The target is the flagellar hook basal-body protein from a Deltaproteobacteria bacterium.

Target sequence: MRIGYYEAALGSMQQLIREDVNANNLANAGTIGFKKTRIEFTDFLAMRSKTDLKAGPVHKTGAPLDLAIVGKGFFAVETPDGTLYTRAGNFSIDSEGTLVNSDGYPVLSSGGNVILPNQYVSIQPDGKIIDGKRVLGELQIVYFGKPEELVPVGGTYFKNDPDTNPSMTAEDFEILQGSIEESNVNIVSEIVQLIDTLRTFEAQQHSLKFFDQMNANVIEKTV

Starting binder, the initial reference: SFLERRMERLMRRAERRIRKLKRIIKESKNPILIENLRFLIEILEVLQKLFKEAEIKGMPDEELEKFLNLAEELIDIVKRVEKLNVEIHGNKN

A model of the two together, with the target as the first chain:
């Protein structure tokens, strides 16, 4: 095995490791609904950063417009850049009664924006919004054929390319009113990953040292 | 508190290690040594951010102690890898 090939493989691993220790995960450890990025190997020379969509802990807040999704799916919000998707469910009502997220973007329903008379509406597990006996709307909970292909675009938002990743109405979910989904970033988990990463790198450096010593010995014996 | 003082000591150890690594990089002409030691600096900078998150989050003492044990282990590994890289690539010119 050539030394240059071995060093190139180490350089490729370093690049992918840098993506795995992305500072964005850590900046968002306290961010409602945040999904961390991780590195997965697809083969020896190819590795991709990938959003880890594992559910974060559900935290009961008691706020009537704090919503958590249990199961699969995403809230949909309307932004100037189009429809974006999020697990962050800390919602409120704007001055016109529109249900909005923390950035002020309207939360989408099956009939467009949701207009509420007050924050004390009932949110059913299926996403229906009820004031007494009247249904005011139904939250749009979206799922995707290839959820791993969602692109993080800052904060807790994901963008989808509908040409390559079909969307569908989520079926395996329940909405919990009065709760939020916390970030799935865990500080202890992150440092364990750093240790594993560095130990792997250390082992590769020892192999390089051993290989370099073998080459030196061969040269001396042939001279 | 005891754990809080331990965390401050580990943060200072990480900072000192970063400064030493930067000094070695400045004195080296070997691009492989430079690259590998920059990688170690990145690891330590992520650790510094983890220390800040642990302070903000107000971790329970048991979980904080576990984190600090791991942080100490990480710094020790960085020290070993630094020495190994200097041995392999240092002073080759």
């Amino acid at each position: 095995m050539r030394i240059g090939y071995y060093e190139a493989a180490l350089g490729s691993m370093q690049q992918l490791i840098r993506e795995d220790v992305n500072a964005n995960n850590l900046a968002n450890a306290g961010t409602i609904g945040f999904k961390k990025t991780r590195i997965e190997f697809t083969d020896f020379l190819a590795m991709r950063s990938k959003t880890d969509l594992k559910a974060g802990p559900v935290h009961k807040t008691g706020a009537p417009l704090d919503l958590a999704i249990v199961g699969k799916g995403f809230f949909a919000v309307e932004t100037p850049d189009g429809t974006l998707y999020t697990r962050a469910g800390n919602f409120s009502i704007d001055s016109e009664g529109t249900l909005v997220n923390s950035d002020g973007y309207p939360v989408l329903s099956s009939g467009g924006n949701v207009i509420l008379p007050n924050q004390y509406v009932s949110i059913q597990p299926d996403g229906k919004i009820i004031d007494g006996k009247r249904v005011l709307g139904e939250l749009q909970i979206v799922y995707f054929g290839k959820p791993e292909e969602l692109v993080p675009v800052g904060g807790t938002y994901f963008k989808n390319d509908p040409d390559t990743n079909p969307s569908m109405t989520a079926e395996d979910f329940e909405i919990l009113q009065g709760s939020i989904e916390e970030s799935n970033v865990n500080i202890v988990s992150e440092i364990v990953q750093l240790i594993d990463t560095l130990r792997t790198f250390e082992a590769q450096q020892h192999s390089l040292k051993f290989f370099d010593q073998m080459n030196a010995n061969v040269i001396e014996k042939t001279v | 508190s005891f754990l809080e003082r331990r965390m401050e000591r580990l943060m200072r150890r990480a900072e000192r290690r970063i400064r030493k690594l930067k000094r070695i990089i400045k004195e080296s002409k070997n691009p492989i040594l430079i690259e590998n030691l920059r990688f170690l600096i990145e690891i330590l900078e992520v650790l510094q951010k983890l220390f800040k998150e642990a302070e903000i989050k107000g971790m329970p003492d048991e979980e904080l102690e576990k984190f600090l044990n791991l942080a100490e282990e990480l710094i020790d590994i960085v020290k070993r890898v630094e020495k190994l890289n200097v041995e392999i690539h240092g002073n080759k010119n």

Every structure and binding effect described here is a computational prediction, not a measurement.

Trial 1 applies I32K+E42D+L84Q to the binder. I32 grazes the target's E7, E42 forms a salt bridge with its R18, and L84 rests against its Q205 and H206. The combination is predicted to leave binding essentially unchanged, so the reference stays. K32 and D42 find no lasting partner, while Q84 hydrogen-bonds to the target's E202 and H206. The new bonds may offset the lost salt bridge.

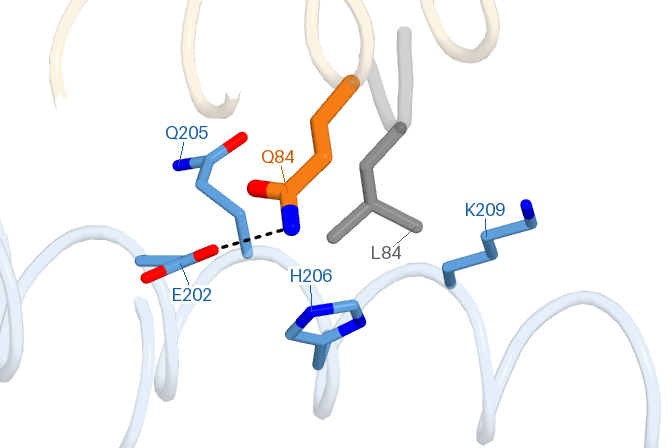
L84Q beside target E202, Q205, H206 and K209, with the old side chain gray, the new one orange and target residues blue. Dashes in these pictures mark polar contacts in a single prediction; the text follows the consensus of the predictions, so the two can differ.

Trial 2 makes L84F alone, replacing the leucine against the target's Q205 and H206. This binder is expected to bind about as strongly as the reference and is set aside. The ring also reaches target K209, but binder E87 loses its salt bridge to that lysine and binder V81 leaves target L198. Gains and losses plausibly cancel.

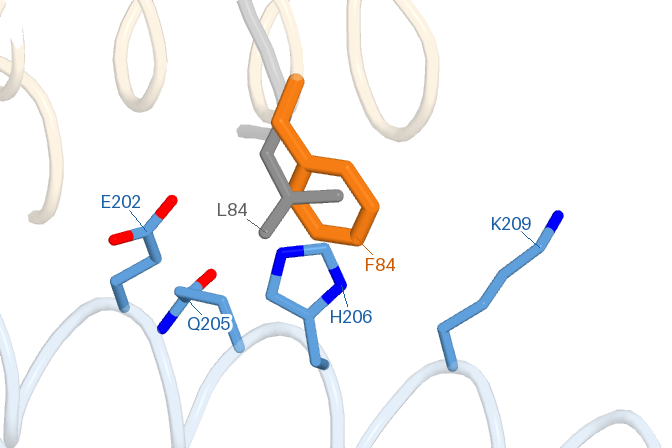
L84F with target E202, Q205, H206 and K209.

Trial 3 is I32A+E63S+V81N. I32 only brushes target E7, and E63 target N186 and V188, whereas V81 sits against target L198, F201 and E202. What these mutations produce in the model is much the same binding, and the reference holds. A32 and S63 make no stable contact. N81 keeps L198 and E202 but loses F201, and binder N85 drops its hydrogen bond to target Q205. The contacts do not explain why these losses cost so little.

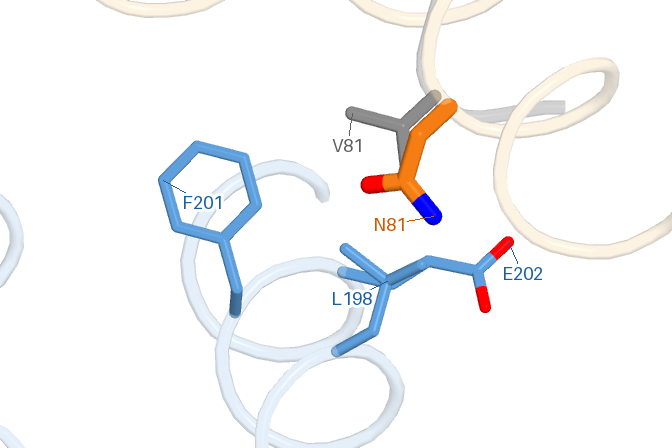
V81N with target L198, F201 and E202.

Trial 4, L74M, changes a leucine lying against the target's L194, I195 and L198. In silico, L74M should not appreciably alter affinity, and it is not kept. Methionine retains L194 and I195 and trades L198 for I191. One flexible nonpolar side chain seems to serve as well as another on this hydrophobic stretch.

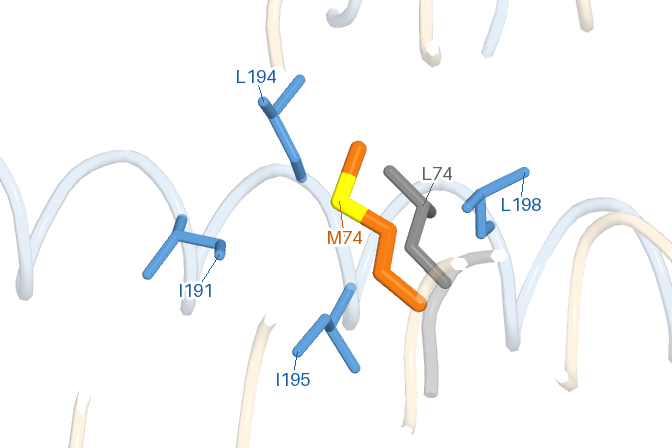
L74M with target I191, L194, I195 and L198.

Trial 5 is K49E+K66E+H89W. K49 has no regular partner, K66 leans on target V188, and H89 skims target Q205 and L208. Basically, the set moves predicted binding nowhere, leaving the reference in place. E49 stays unengaged, W89 settles against L208, and binder E53 gains a hydrogen bond to the backbone of target G30. E66 still touches V188, suggesting that this contact depends on the side chain's carbons more than its charge.

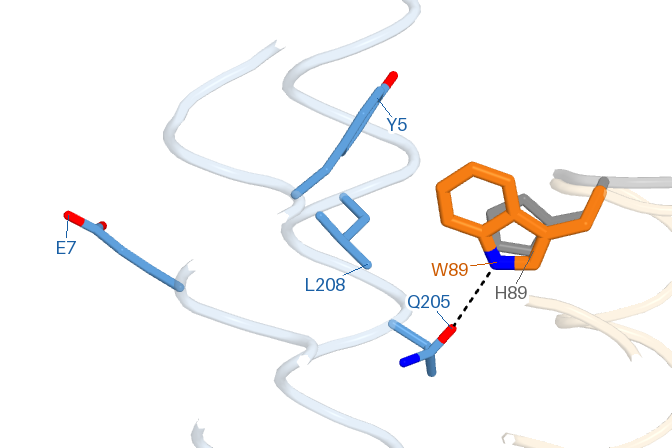
H89W with target Y5, E7, Q205 and L208.

Trial 6 is L50V+E87Q+H89W. L50 contacts the target's L26, I187 and I191, E87 is salt-bridged to its K209, and H89 lightly meets its Q205 and L208. All told, this variant is predicted to bind more strongly, and it becomes the reference. V50 keeps L26 and I191, Q87 hydrogen-bonds to K209, and W89 only grazes the target. Contacts also change along binder helix 2, where F39 gains target Q15 and E42 nears the like-charged target D20. The smaller valine may let that helix reseat, though no single mutation can be credited.

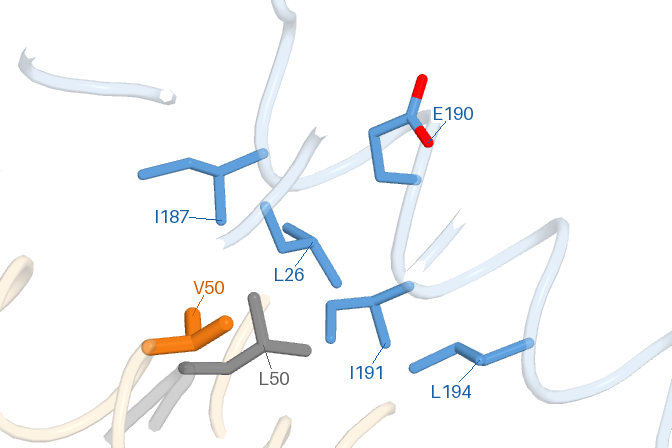
L50V with target L26, I187, E190, I191 and L194.

Trial 7 is F39M+V46F+L84Q. In the new reference, F39 covers target Q15, L16, E19 and F201, V46 meets target A23 and L26, and L84 lies along target Q205 and H206. The combination weakens predicted binding and is dropped. M39 now meets target Q14, I17 and F201, F46 reaches target V21, L26, I191 and L194, and Q84 makes only faint contact. Binder I43 leaves target E19, while binder E35 and E42 return to target R18, as in the starting design. A bulky ring at 46 may push helix 2 back toward its old position, although the other mutations could contribute.

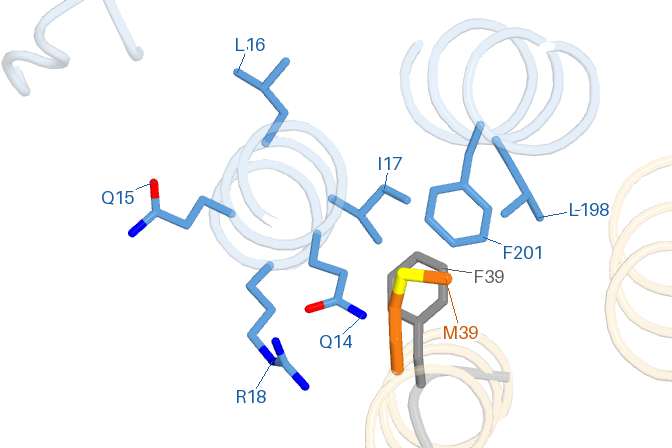
F39M with target Q14 through R18, L198 and F201.

Trial 8 is F67L+E73Q+L84Y. F67 rests on the target's I187 and I191, E73 touches its I195 and pairs with its R199, and L84 meets its Q205 and H206. This binder is computed to bind about as strongly as the reference, which stands. L67 keeps both isoleucines, Q73 hydrogen-bonds to R199, and Y84 to H206, though binder Q87 loses its bond to target K209. Each replacement apparently preserves enough of the old role.

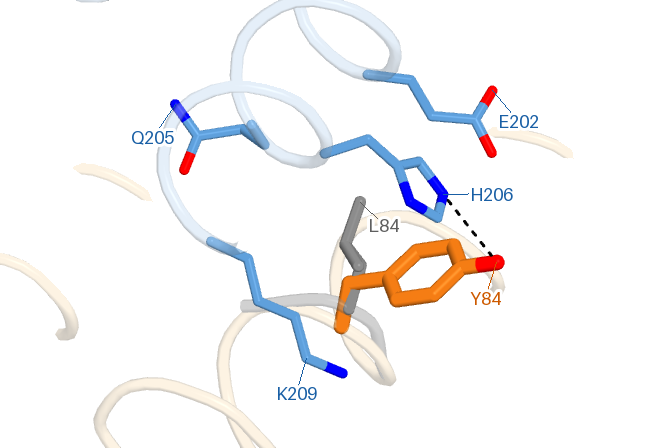
L84Y with target E202, Q205, H206 and K209.

Trial 9 is V46T+L70W+K92R. V46 adjoins target A23 and L26, L70 lies across target I191, V192 and I195, and K92 forms a salt bridge with target D212. The modelled result is practically unaltered binding, so none is carried forward. All the new residues keep the old partners. The likely reason is that threonine preserves valine's shape, tryptophan offers a broad nonpolar face, and arginine retains the positive charge.

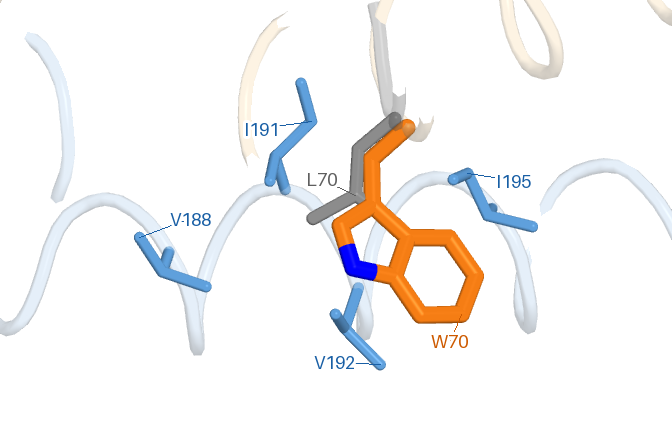
L70W with target V188, I191, V192 and I195.

Trial 10 is F2Y+L40R+L74A. F2 has no lasting contact with the target, L40 just reaches its L198, and L74 presses against its L194 and I195. In silico, these mutations should raise affinity, and the variant becomes the reference. Y2 remains unengaged and A74 only brushes the target, but R40 forms a salt bridge with target E19 and touches F201. Binder N36 and F39 leave F201, while binder E42, I43 and V46 gain target A23, L194 and A27, respectively. The added charge pair and the room freed at 74 may together seat helix 2 better, but neither is tested alone.

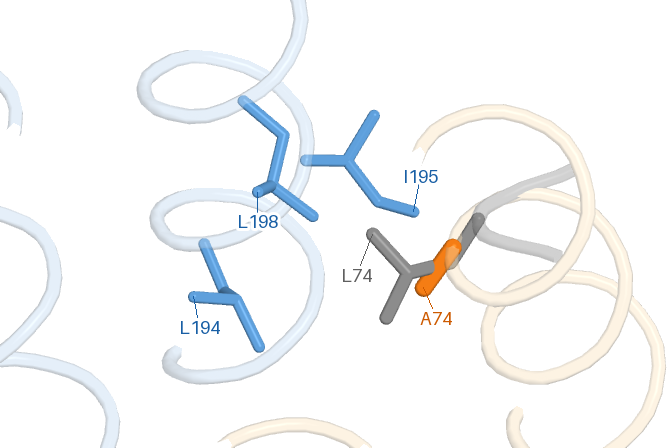
L74A with target L194, I195 and L198.

Trial 11 is K49E+K57Q+L70K. K49 now lies against target A27 and hydrogen-bonds to its backbone, K57 skims target A29 and G30, and L70 covers target I191, V192 and I195. Basically, the set pushes predicted binding sharply downward, and it is discarded. E49 loses the hydrogen bond, Q57 has no stable partner, and K70 retains only I191. A charge probably suits this nonpolar patch poorly, given that tryptophan was accommodated. K49E may also cost more than in trial 5, when the lysine had no bond to lose.

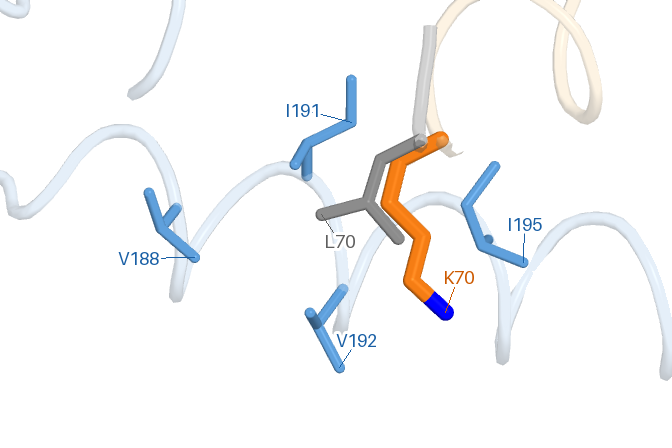
L70K with target V188, I191, V192 and I195.

Trial 12, V81I, changes a valine that at this stage contacts target F201 and E202. All told, the V81I variant is expected to bind more strongly, and it takes over as the reference. Isoleucine keeps both partners and extends to target L198, while binder Q87 draws against target K209. With only one mutation, the gain belongs to it. The extra carbon probably fills space between L198 and F201 with nonpolar surface, which the asparagine of trial 3 could not offer.

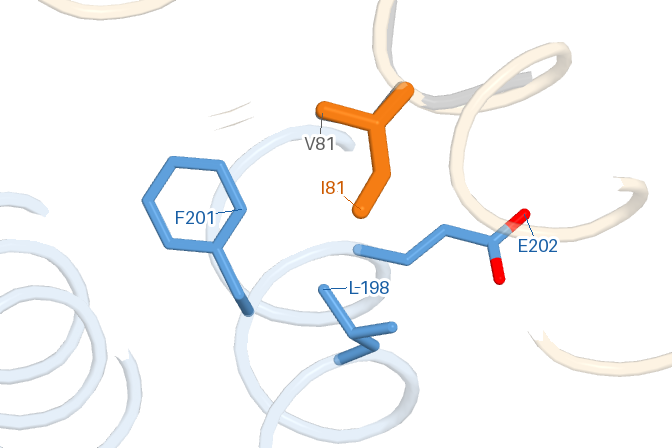
V81I with target L198, F201 and E202.

Trial 13 makes V46T alone, where valine nestles against the target's A23, L26 and A27. V46T leaves computed binding about where it was, and valine stays. Threonine keeps the same partners. Read alongside trials 7 and 9, this suggests that compact shape matters more here than strictly nonpolar character.

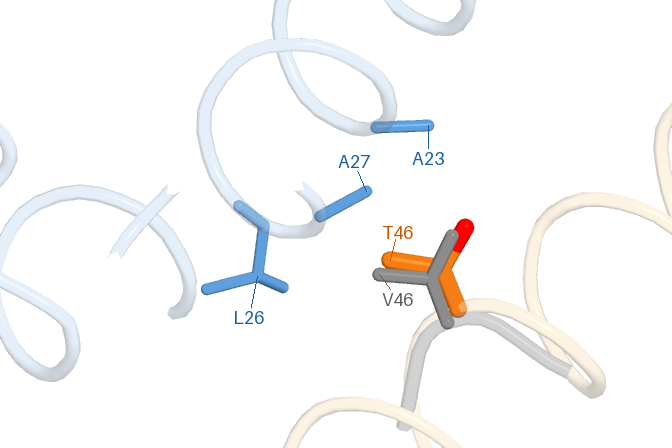
V46T with target A23, L26 and A27.

Trial 14 is I77G+R80Y+Q87Y. I77 contacts target L198, R80 is salt-bridged to target E202, and Q87 hydrogen-bonds to target K209. This binder is predicted to bind far more weakly than the reference and is rejected. It cannot be placed reliably on the target, so its contacts are unknown. Glycine removes a nonpolar side chain and tends to loosen helices, and tyrosine at 80 cannot form the salt bridge. Any of the mutations could contribute.

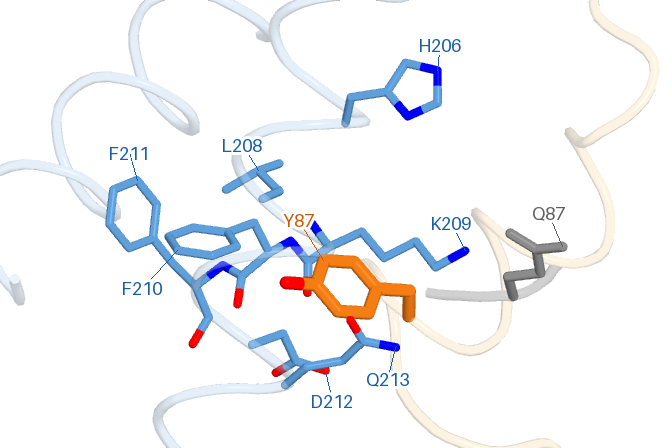
Q87Y, overlaid on the reference's pose, with target H206 and L208 through Q213.

Trial 15 is L70R+E73D+I77F. L70 spans the target's I191, V192 and I195, E73 touches its I195 and pairs with its R199, and I77 meets its L198. What the combination produces is much weaker predicted binding, so the reference remains. The modelled complex is too uncertain to give contacts. As in trial 11, a positive charge at 70 would face nonpolar residues. The shorter aspartate might also miss R199, and phenylalanine might crowd L198.

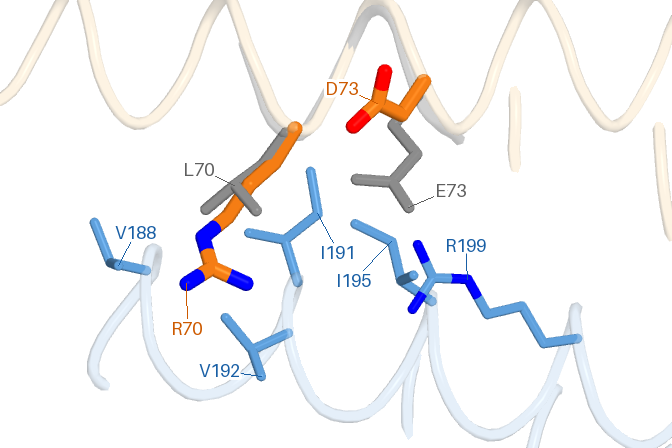
L70R+E73D, overlaid on the reference's pose, with target V188, I191, V192, I195 and R199.

Trial 16 is I81V+L84V+K92R. I81 sits against target L198, F201 and E202, L84 against target Q205, H206 and K209, and K92 pairs with target D212. In silico, the set should lower affinity greatly, and it is not kept. No dependable binding arrangement emerges. Undoing V81I presumably costs something, but earlier references carried valine there, and K92R was tolerated in trial 9. That casts suspicion on the short, branched valine at 84, perhaps in combination with the shortening at 81.

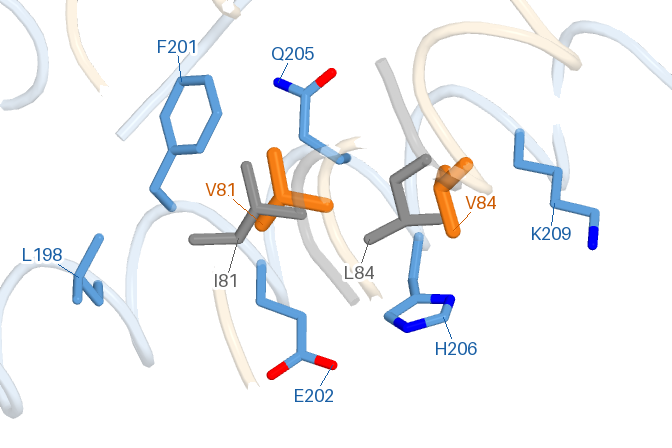
L84V+I81V with target L198, F201, E202, Q205, H206 and K209.

Trial 17 is I43P+K49R+E53Q. I43 contacts target E19 and L194, K49 bonds to the backbone of target A27, and E53 grazes target G30. Basically, these mutations drive predicted binding steeply downward, and the reference is retained. P43 keeps E19 but loses L194, R49 only brushes A27, and Q53 takes over the backbone bond. Binder F39, V50 and I81 also lose target E19, I187 and L198, respectively. Proline lacks the backbone NH that a helix needs, so distortion of helix 2 is a likely, though unisolated, cause.

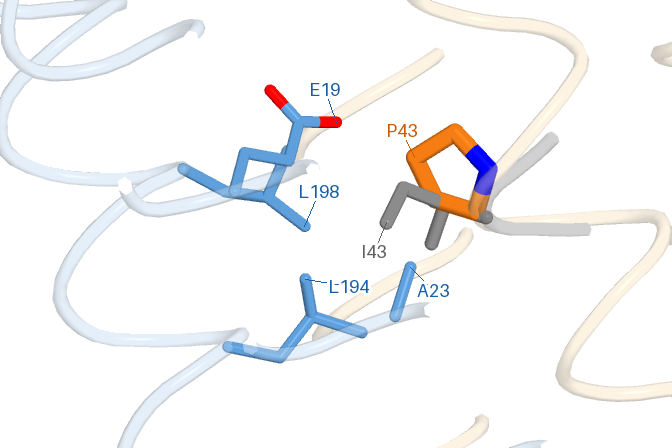
I43P with target E19, A23, L194 and L198.

The best design overall is that of trial 12, carrying F2Y+L40R+L50V+L74A+V81I+E87Q+H89W. It is predicted to bind far better than the starting binder, with a confidently modelled interface.

Final sequence: SYLERRMERLMRRAERRIRKLKRIIKESKNPILIENLRFRIEILEVLQKVFKEAEIKGMPDEELEKFLNLAEEAIDIVKRIEKLNVQIWGNKN

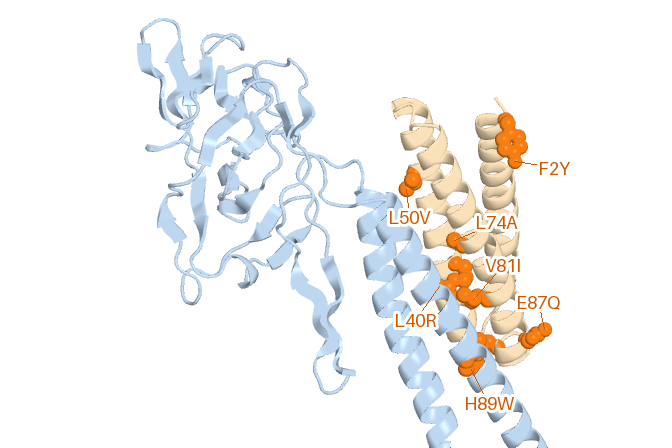
The whole final complex, with the target pale blue, the binder pale orange and side chains that differ from the start as orange spheres.

The predictions favor a binder that lays helices 2 and 3 along the target's nonpolar surface, from A23, L26 and A27 across to the stretch between I187 and F201. Binder positions 43, 46, 50, 67, 70, 77 and 81 carry this core. They favor a compact side chain at 46, leucine or phenylalanine at 67, a sizeable nonpolar residue at 70, and isoleucine at 43, 77 and 81, the last being the only gain traced to a single mutation. Smaller residues at 50 and 74 appear in improved combinations, so more bulk is not always better.

Around that core, the favored design matches binder R40 to target E19, R80 to E202, K92 to D212 and E73 to R199, with glutamine also tolerated at 73. Binder K49, N85 and Q87 hydrogen-bond to the target's A27 backbone, Q205 and K209, respectively. Binder position 84 accepts leucine or an aromatic ring. The predictions argue against a positive charge at 70, a large ring at 46, proline or glycine within the contacting helices, and shortening 81 and 84 together, though each of these warnings comes from variants with several mutations.